# Substitutions in a minibinder against the enamine deaminase RidA

The target was the enamine deaminase RidA from Actinomycetes.

Target sequence: MGVELVRGVKLSDVAEYAYASAVRGVVFTAGACPLDEEGRTVAVGDYVGQARQVMANLEVALRAAGSSLDGVAKTTVYVRSSEQADLVAVWKVVRAAFGGHDAPSTLLGVAALGYDDQLVEVEAVAVRH

Starting binder sequence: SLIIIETKNGKWEIEPDYFGDWRVVFHDKDKPYVTAIYIGIPTEEAAKQVAKEKDAKIEAANQ

Predicted structure:
């Protein structure tokens, strides 16, 4: 019983990690970052724009692992800010992307994220369909 | 209002996004899953153009 690593998606290939893994039907994603296909941070200075890109990238990783947004069991949402208003703006985007699927979530303000100009990161635990 | 464009590289789905704009979803013919999603596209016609441009880039990369 091994861990499967997800490759071969049209997300940035500069990452030194897989965008998702699966074991026994459970999927773990890397934190989705607001990067375009070339590995550049999009929507610099724009919390909402970055959250939108993060959720699109997360969805690609989930689907490549045999899941979808509807299969998500838990999310953790990281926002580079000490201002609750920024966290709320990001949360509204994340919540909208999930539609009728309101899985448990943790929302955190953090001092820094790993890519240049990065404001938002979302990771998920999901089940395969 | 799902629009499907099929090419020799796969299937391009064009659909409204929850944010009032459009998205393009790509299903690679060689993979059992979605491999790309492009967002923030203002109109249906622009979304069709994005699909055509991305498909052409796949063709160029395969040559």
């Amino acid at each position: 019983m091994g861990v499967e690593l997800v490759r071969g998606v049209k997300l940035s290939d500069v990452a030194e990690y897989a965008y998702a893994s699966a074991v026994r039907g459970v999927v773990f994603t890397a934190g989705a970052c607001p990067l375009d296909e070339e590995g550049r941070t999009v929507a610099v200075g724009d919390y909402v724009g970055q959250a939108r890109q993060v959720m699109a990238n997360l969805e690609v990783a989930l689907r490549a692992a045999g899941s979808s947004l509807d299969g998500v069991a838990k999310t953790t949402v990281y926002v580079r800010s000490s201002e609750q208003a920024d966290l709320v703006a990001v949360w509204k985007v994340v919540r909208a992307a999930f539609g009728g699927h309101d899985a448990p979530s943790t929302l955190l303000g953090v001092a820094a994220l790993g890519y240049d100009d990065q404001l938002v990161e979302v990771e998920a635990v999901a089940v395969r369909h | 209002s799902l629009i499907i464009i099929e090419t020799k590289n796969g299937k391009w789905e064009i659909e409204p996004d929850y944010f009032g704009d459009w998205r393009v979803v790509f299903h690679d013919k060689d993979k059992p899953y979605v491999t790309a999603i492009y967002i923030g596209i203002p109109t249906e016609e622009a979304a069709k153009q994005v699909a055509k441009e991305k498909d052409a880039k796949i063709e160029a990369a395969n040559q």

All structures here were computer models, and every binding outcome was a prediction drawn from them rather than a measurement.

## p.Asp21Glu

Lengthening binder loop residue Asp21 to glutamate was predicted to be deleterious. Glu21 still formed a salt bridge with target Arg52, but binder Asp17 lost its own bridge to that arginine. The extra methylene may have disturbed how the loop's acids shared their partner. The starting sequence remained the parent, the best design so far and the basis for the next substitution.

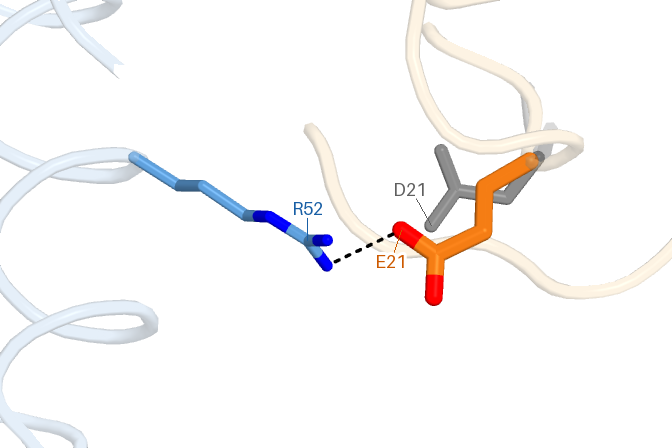
The p.Asp21Glu substitution beside target Arg52, with the old side chain in gray, the new one in orange and target residues in blue. Only one of the repeated predictions is pictured each time, with dashes for its possible hydrogen bonds; the description keeps to bonds found in a majority of the models.

## p.Val25Arg

Arginine in place of Val25, on the binder's third strand, was disfavored by the calculation. The valine had only grazed target Arg63, and the new design could not be placed on the target with confidence. A long cation near another arginine could have been repelled, although that was a guess without a reliable model.

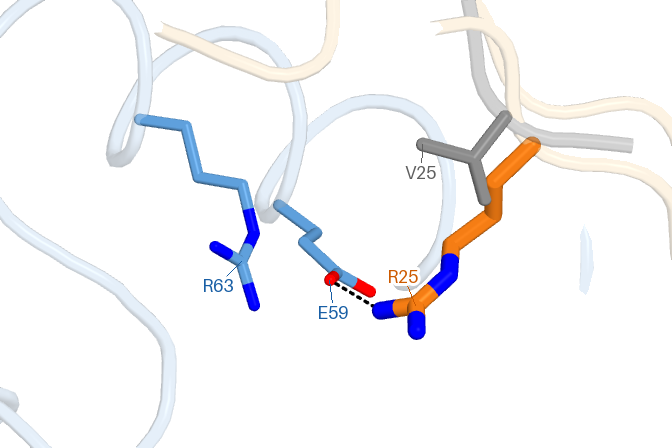
Binder p.Val25Arg with target Glu59 and Arg63.

## p.Tyr38Leu

Predicted affinity fell when Tyr38, on the binder's fourth strand, became leucine. The tyrosine had both rested against target Glu37 and hydrogen-bonded to it, whereas Leu38 made no lasting contact. Leucine is shorter and has no polar group to offer a carboxylate, which probably explained the loss.

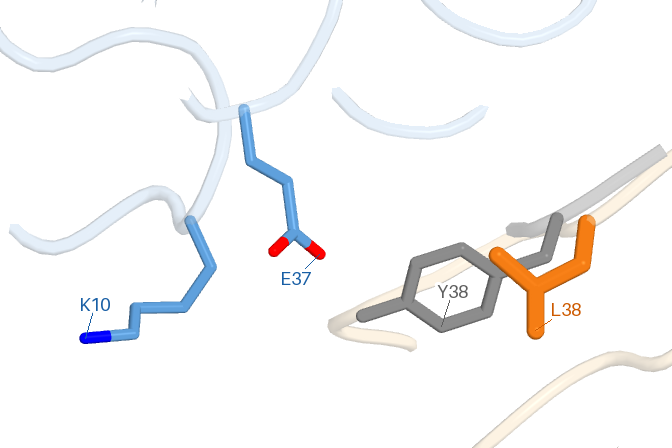
Binder p.Tyr38Leu with target Lys10 and Glu37.

## p.Phe19Lys

A design with lysine instead of binder loop residue Phe19 came out behind the parent in the prediction. The phenyl ring had lain against target Arg52 and Val93, and the lysine kept only the Arg52 contact. A flexible, positively charged chain was likely a poor replacement for a flat ring between an arginine and a hydrophobic side chain.

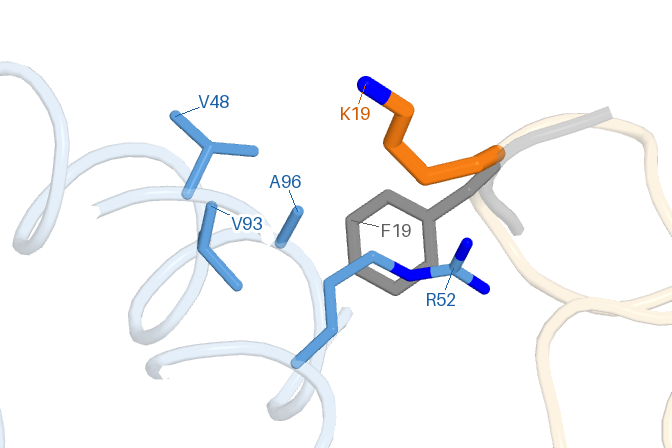
Binder p.Phe19Lys with target Val48, Arg52, Val93 and Ala96.

## p.Phe26Asn

Replacing Phe26, on the binder's third strand, with asparagine was predicted to be beneficial. The phenylalanine had made no persistent contact with the target, but Asn26 hydrogen-bonded to target Lys10. That lysine also gained a salt bridge from binder Asp28 and a hydrogen bond from binder Thr35. The small amide seemed to help polar partners gather around its charge. This design became the parent.

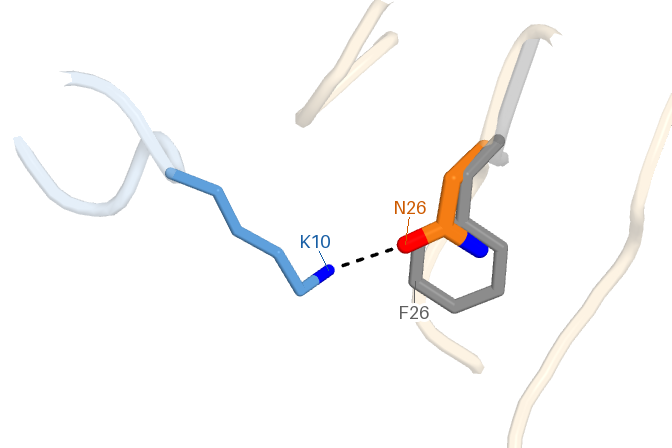
Binder p.Phe26Asn with target Lys10.

## p.Lys54Tyr

With tyrosine replacing Lys54 in the binder's first helix, the design was predicted to bind worse. The salt bridge to target Glu37 disappeared, and Tyr54 found no stable contact in its place. Binder Thr35 also lost its hydrogen bond to target Lys10, and binder Ile58 no longer touched that residue. Removing the charge pair was the simplest explanation, perhaps compounded by local rearrangement.

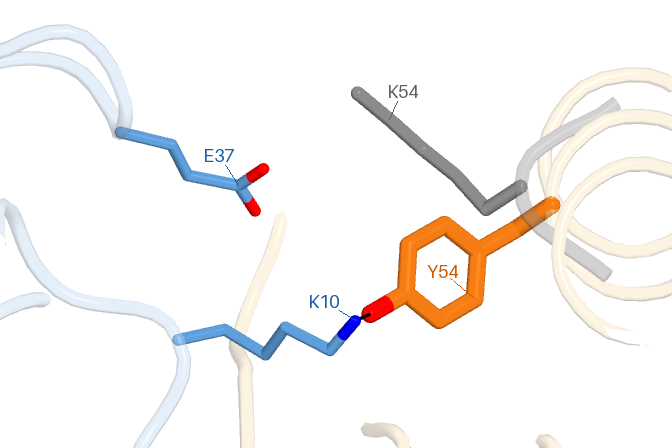
Binder p.Lys54Tyr with target Lys10 and Glu37.

## p.Lys31Asn

The calculation favored asparagine over Lys31 in a binder loop. The lysine had hydrogen-bonded to the backbone of target Gly8, while Asn31 had no consistent partner, so the site itself did not explain the gain.

Nearby contacts shifted instead. Binder Asp28 and Val34 now packed against target Lys10, with Val34 leaving target Arg63. Binder Tyr33 exchanged its packing against target Ala64 for a backbone-to-backbone hydrogen bond, and binder Thr35 lost its backbone bond to target Lys10. The loop may have settled into a better fit. Asn31 was carried forward alongside Asn26.

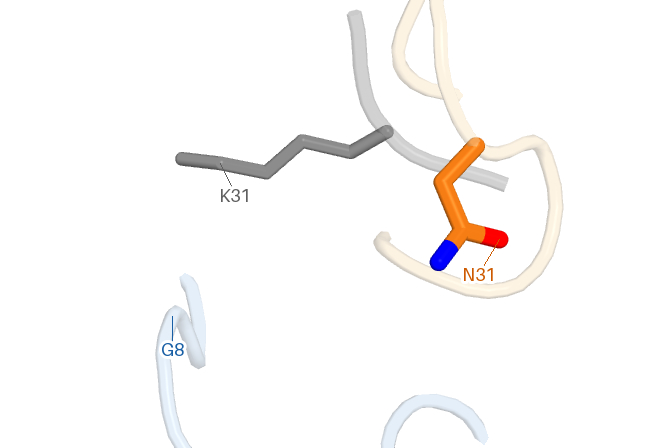
Binder p.Lys31Asn with target Gly8.

## p.Phe19Tyr

Predicted affinity rose when binder Phe19 became tyrosine. The ring stayed against target Arg52 and Val93 and also reached target Ala96. Neighboring binder Tyr18 left Ala96, hydrogen-bonded to target Glu59 and packed against target Leu69. Further away, binder Lys57 formed a salt bridge with target Glu37.

Binder Asp17 and Asp21 lost their salt bridges to target Arg52, so better seating of the aromatic rings apparently outweighed those charge pairs. The Tyr19 design took over as the parent.

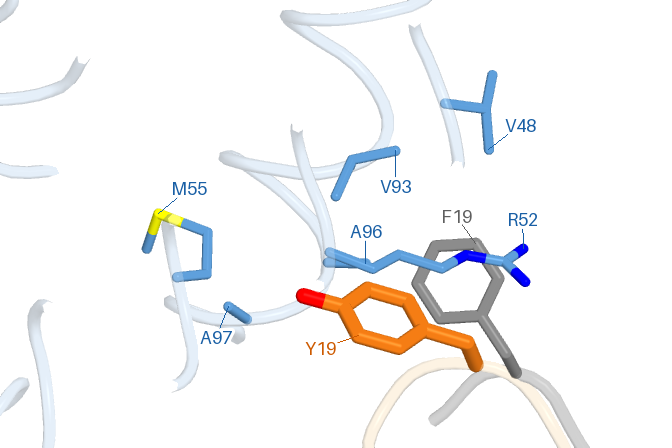
Binder p.Phe19Tyr with target Val48, Arg52, Met55, Val93, Ala96 and Ala97.

## p.Thr35Ser

Trimming Thr35, on the binder's fourth strand, to serine was disfavored by the calculation. In the parent, the threonine packed against target Arg63, but serine only brushed target Lys10, Val60 and Arg63. The bridge from binder Lys57 to target Glu37 also went. Threonine's methyl group probably supplied useful packing, and its beta branching suits a strand.

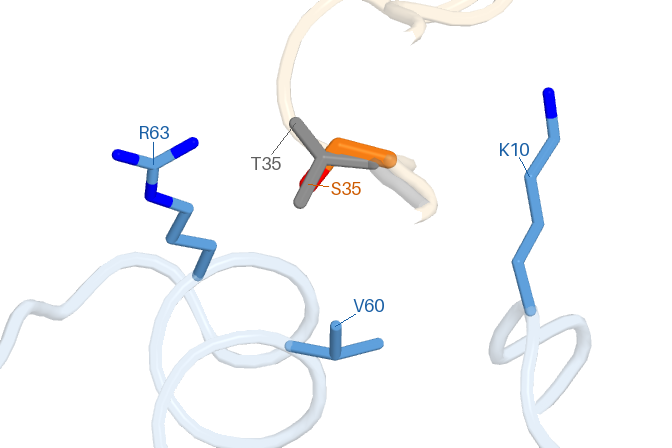
Binder p.Thr35Ser with target Lys10, Val60 and Arg63.

## p.Ile39Val

The design with valine for Ile39, on the same binder strand, was predicted to bind worse. Isoleucine had touched target Arg52, Gln53 and Ala56, and the shorter valine no longer reached Arg52. Binder Asp21 regained its salt bridge to that arginine, and binder Ile37 picked up target Ala56, but this did not compensate. The full length of isoleucine seemed to matter here.

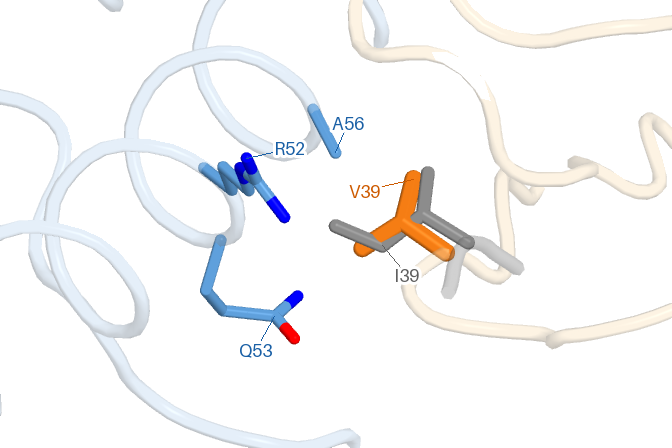
Binder p.Ile39Val with target Arg52, Gln53 and Ala56.

## p.Tyr19Asn

Asparagine in place of binder Tyr19 came out behind in the prediction. A hydrogen bond to target Arg52 replaced the ring's packing against target Arg52, Val93 and Ala96. Binder Tyr18 returned to target Ala96 and gave up target Glu59 and Leu69, while binder Lys57 lost its salt bridge. A small polar group apparently could neither cover this surface nor hold the neighboring ring in place.

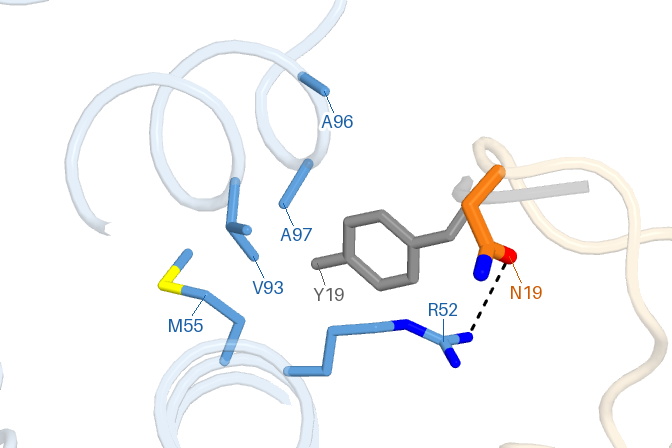
Binder p.Tyr19Asn with target Arg52, Met55, Val93, Ala96 and Ala97.

## p.Arg23Lys

Predicted affinity fell sharply when Arg23, on the binder's third strand, became lysine. The arginine had formed a salt bridge with target Glu59 despite lying near the like charge of target Arg63. Lys23 held no steady contact, and binder Tyr18 lost target Glu59, Leu69 and Ala97, shifting to Ala96. Binder Asp17 and Asp21 paired with target Arg52 again without rescuing the design.

Positive charge alone was therefore insufficient. Arginine's longer reach and flat guanidinium group probably secured the glutamate and helped position binder Tyr18.

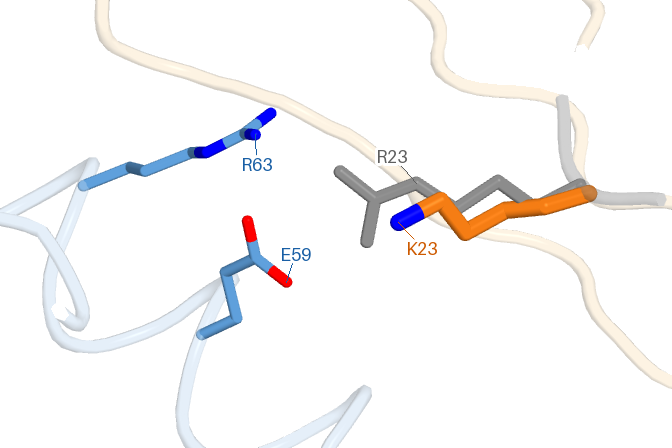
Binder p.Arg23Lys with target Glu59 and Arg63.

## p.Tyr18Phe

Removing the hydroxyl from binder loop residue Tyr18 was predicted to be deleterious. Phe18 preserved the packing against target Leu69 and Ala97 but could not hydrogen-bond to target Glu59. The salt bridge from binder Lys57 was lost too. Because the ring's contacts survived, the comparison suggested that the hydroxyl made a contribution of its own.

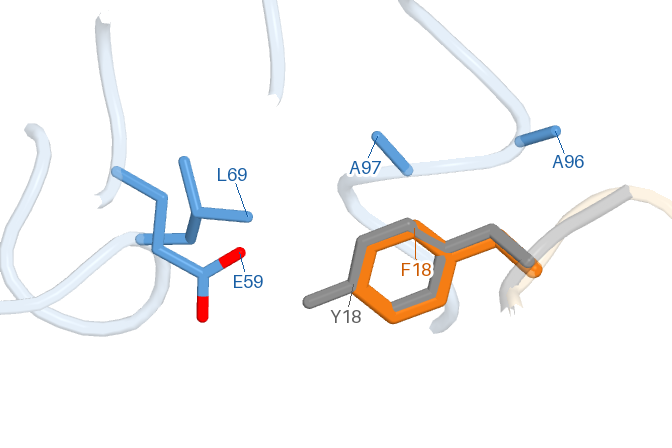
Binder p.Tyr18Phe with target Glu59, Leu69, Ala96 and Ala97.

## p.Tyr19Lys

Lysine at binder position 19, this time replacing tyrosine, was predicted to bind far worse than the parent. No trustworthy pose emerged, so its contacts could not be compared with the tyrosine's packing against target Arg52, Val93 and Ala96. As with p.Phe19Lys, the likely problems were the missing ring and a positive charge beside the target's arginine.

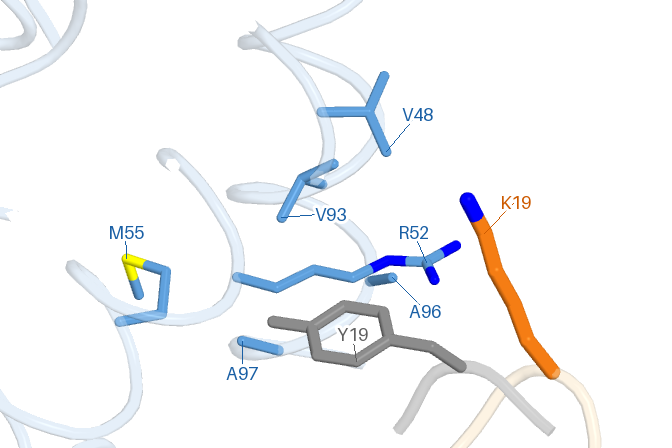
Binder p.Tyr19Lys, laid onto the parent's pose, with target Val48, Arg52, Met55, Val93, Ala96 and Ala97.

## p.Tyr19Trp

Tryptophan in place of binder Tyr19 came out ahead in the prediction. It kept the packing against target Arg52 and Val93, traded target Ala96 for Met55, and hydrogen-bonded to the backbone of Val93. The indole offers both a broad nonpolar face and an NH donor, a combination that seemed to suit this patch. The gain came despite loss of the bridge between binder Lys57 and target Glu37, and the Trp19 design became the parent.

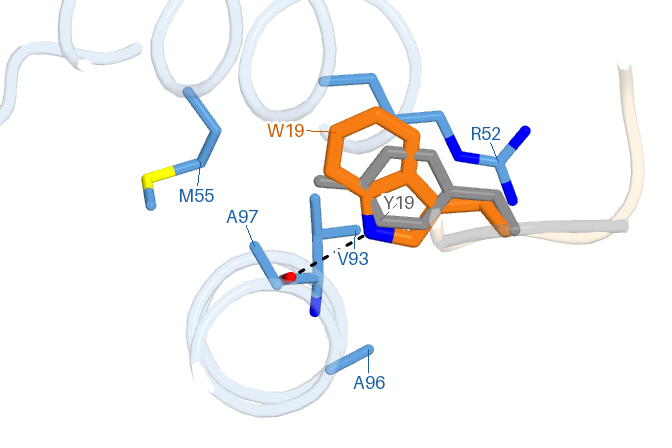
Binder p.Tyr19Trp with target Arg52, Met55, Val93, Ala96 and Ala97.

## p.Tyr18Asp

The calculation strongly disfavored aspartate in place of binder Tyr18. The tyrosine had hydrogen-bonded to target Glu59 and rested against target Leu69 and Ala97, whereas the new design had no reliable placement. Aspartate presumably sacrificed the ring's packing and brought a negative charge near the glutamate, which would explain a heavier penalty than phenylalanine had incurred.

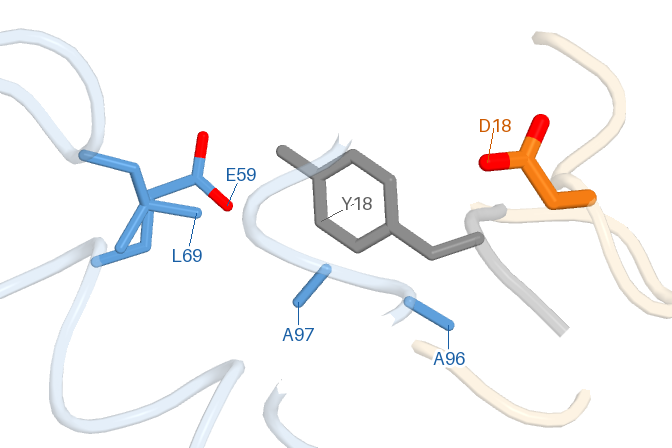
Binder p.Tyr18Asp, laid onto the parent's pose, with target Glu59, Leu69, Ala96 and Ala97.

## p.Thr35Glu

Changing binder Thr35 to glutamate made predicted affinity fall steeply. Glu35 kept the packing against target Arg63 and even added a salt bridge to it, but binder Tyr33 lost its backbone hydrogen bond to target Ala64. These contacts did not fully explain so large a drop. Together with the serine result, it suggested that this strand position preferred a compact, beta-branched residue.

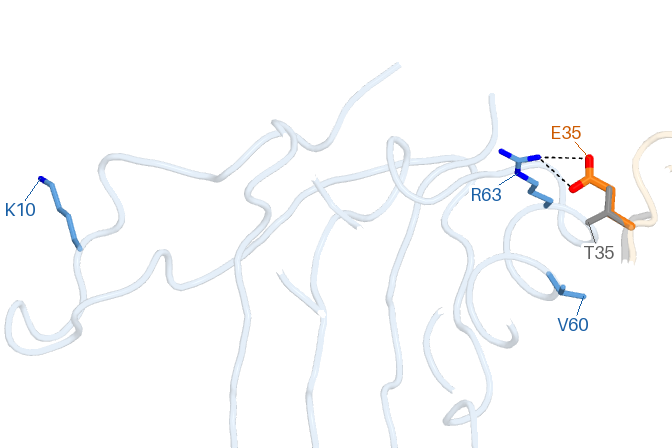
Binder p.Thr35Glu with target Lys10, Val60 and Arg63.

## p.Val34Ile

Isoleucine for binder loop residue Val34 was predicted to be roughly neutral. The valine had packed against target Lys10, and isoleucine extended that contact to target Gly8 and Ala64. The site seemed to tolerate the extra carbon without profiting from it, and the parent was retained.

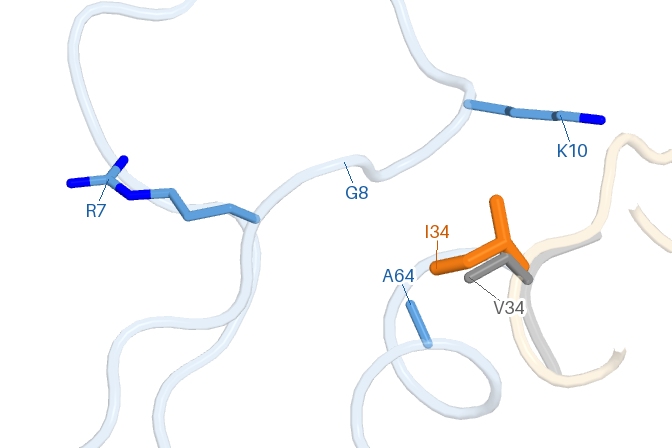
Binder p.Val34Ile with target Arg7, Gly8, Lys10 and Ala64.

## The final design and what the target wants

The best design carried p.Phe19Trp, reached by way of tyrosine, together with p.Phe26Asn and p.Lys31Asn. It was predicted to bind far better than the starting binder, and its interface was modeled with confidence.

Final binder sequence: SLIIIETKNGKWEIEPDYWGDWRVVNHDKDNPYVTAIYIGIPTEEAAKQVAKEKDAKIEAANQ

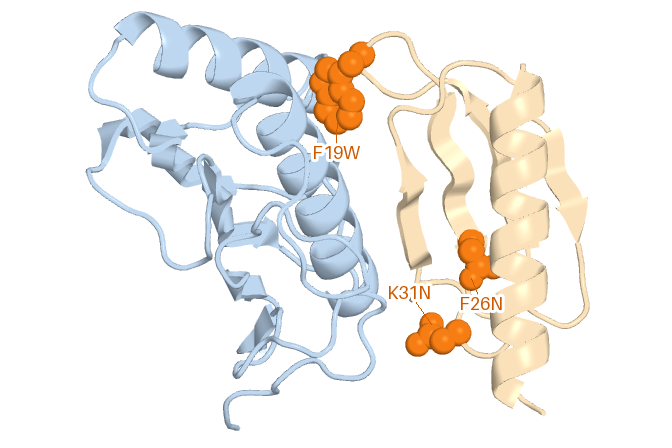
The final complex, with the target in pale blue, the binder in pale orange and side chains that differ from the start as orange spheres.

Against the target's helices, the predictions favored a pair of aromatic residues. Binder position 19 needed a large ring, with tryptophan the best tested, to cover target Arg52, Met55 and Val93. Position 18 preferred tyrosine, its ring against target Leu69 and Ala97 and its hydroxyl at target Glu59. That glutamate also called for arginine at binder position 23. On the binder's fourth strand, Thr35 and Ile39 were preferred for packing against target Arg63 and against target Arg52 and Ala56, respectively. Binder Ile37 lay on target Glu59 and Val60 but was never varied.

At the target's loops, the predictions favored polar partners: binder Asn26 and Asp28 for target Lys10, and binder Tyr38 and Lys54 for target Glu37. Asparagine was preferred at binder position 31, apparently for indirect reasons, and position 34 accepted valine or isoleucine.

The calculations argued against replacing the rings at binder positions 18 and 19 with charged or small polar residues, swapping Arg23 for lysine, shortening Thr35 or Ile39, and introducing Glu21, Arg25 or Glu35. Extra salt bridges were an unreliable guide, since several designs gained them and still fell behind in the prediction.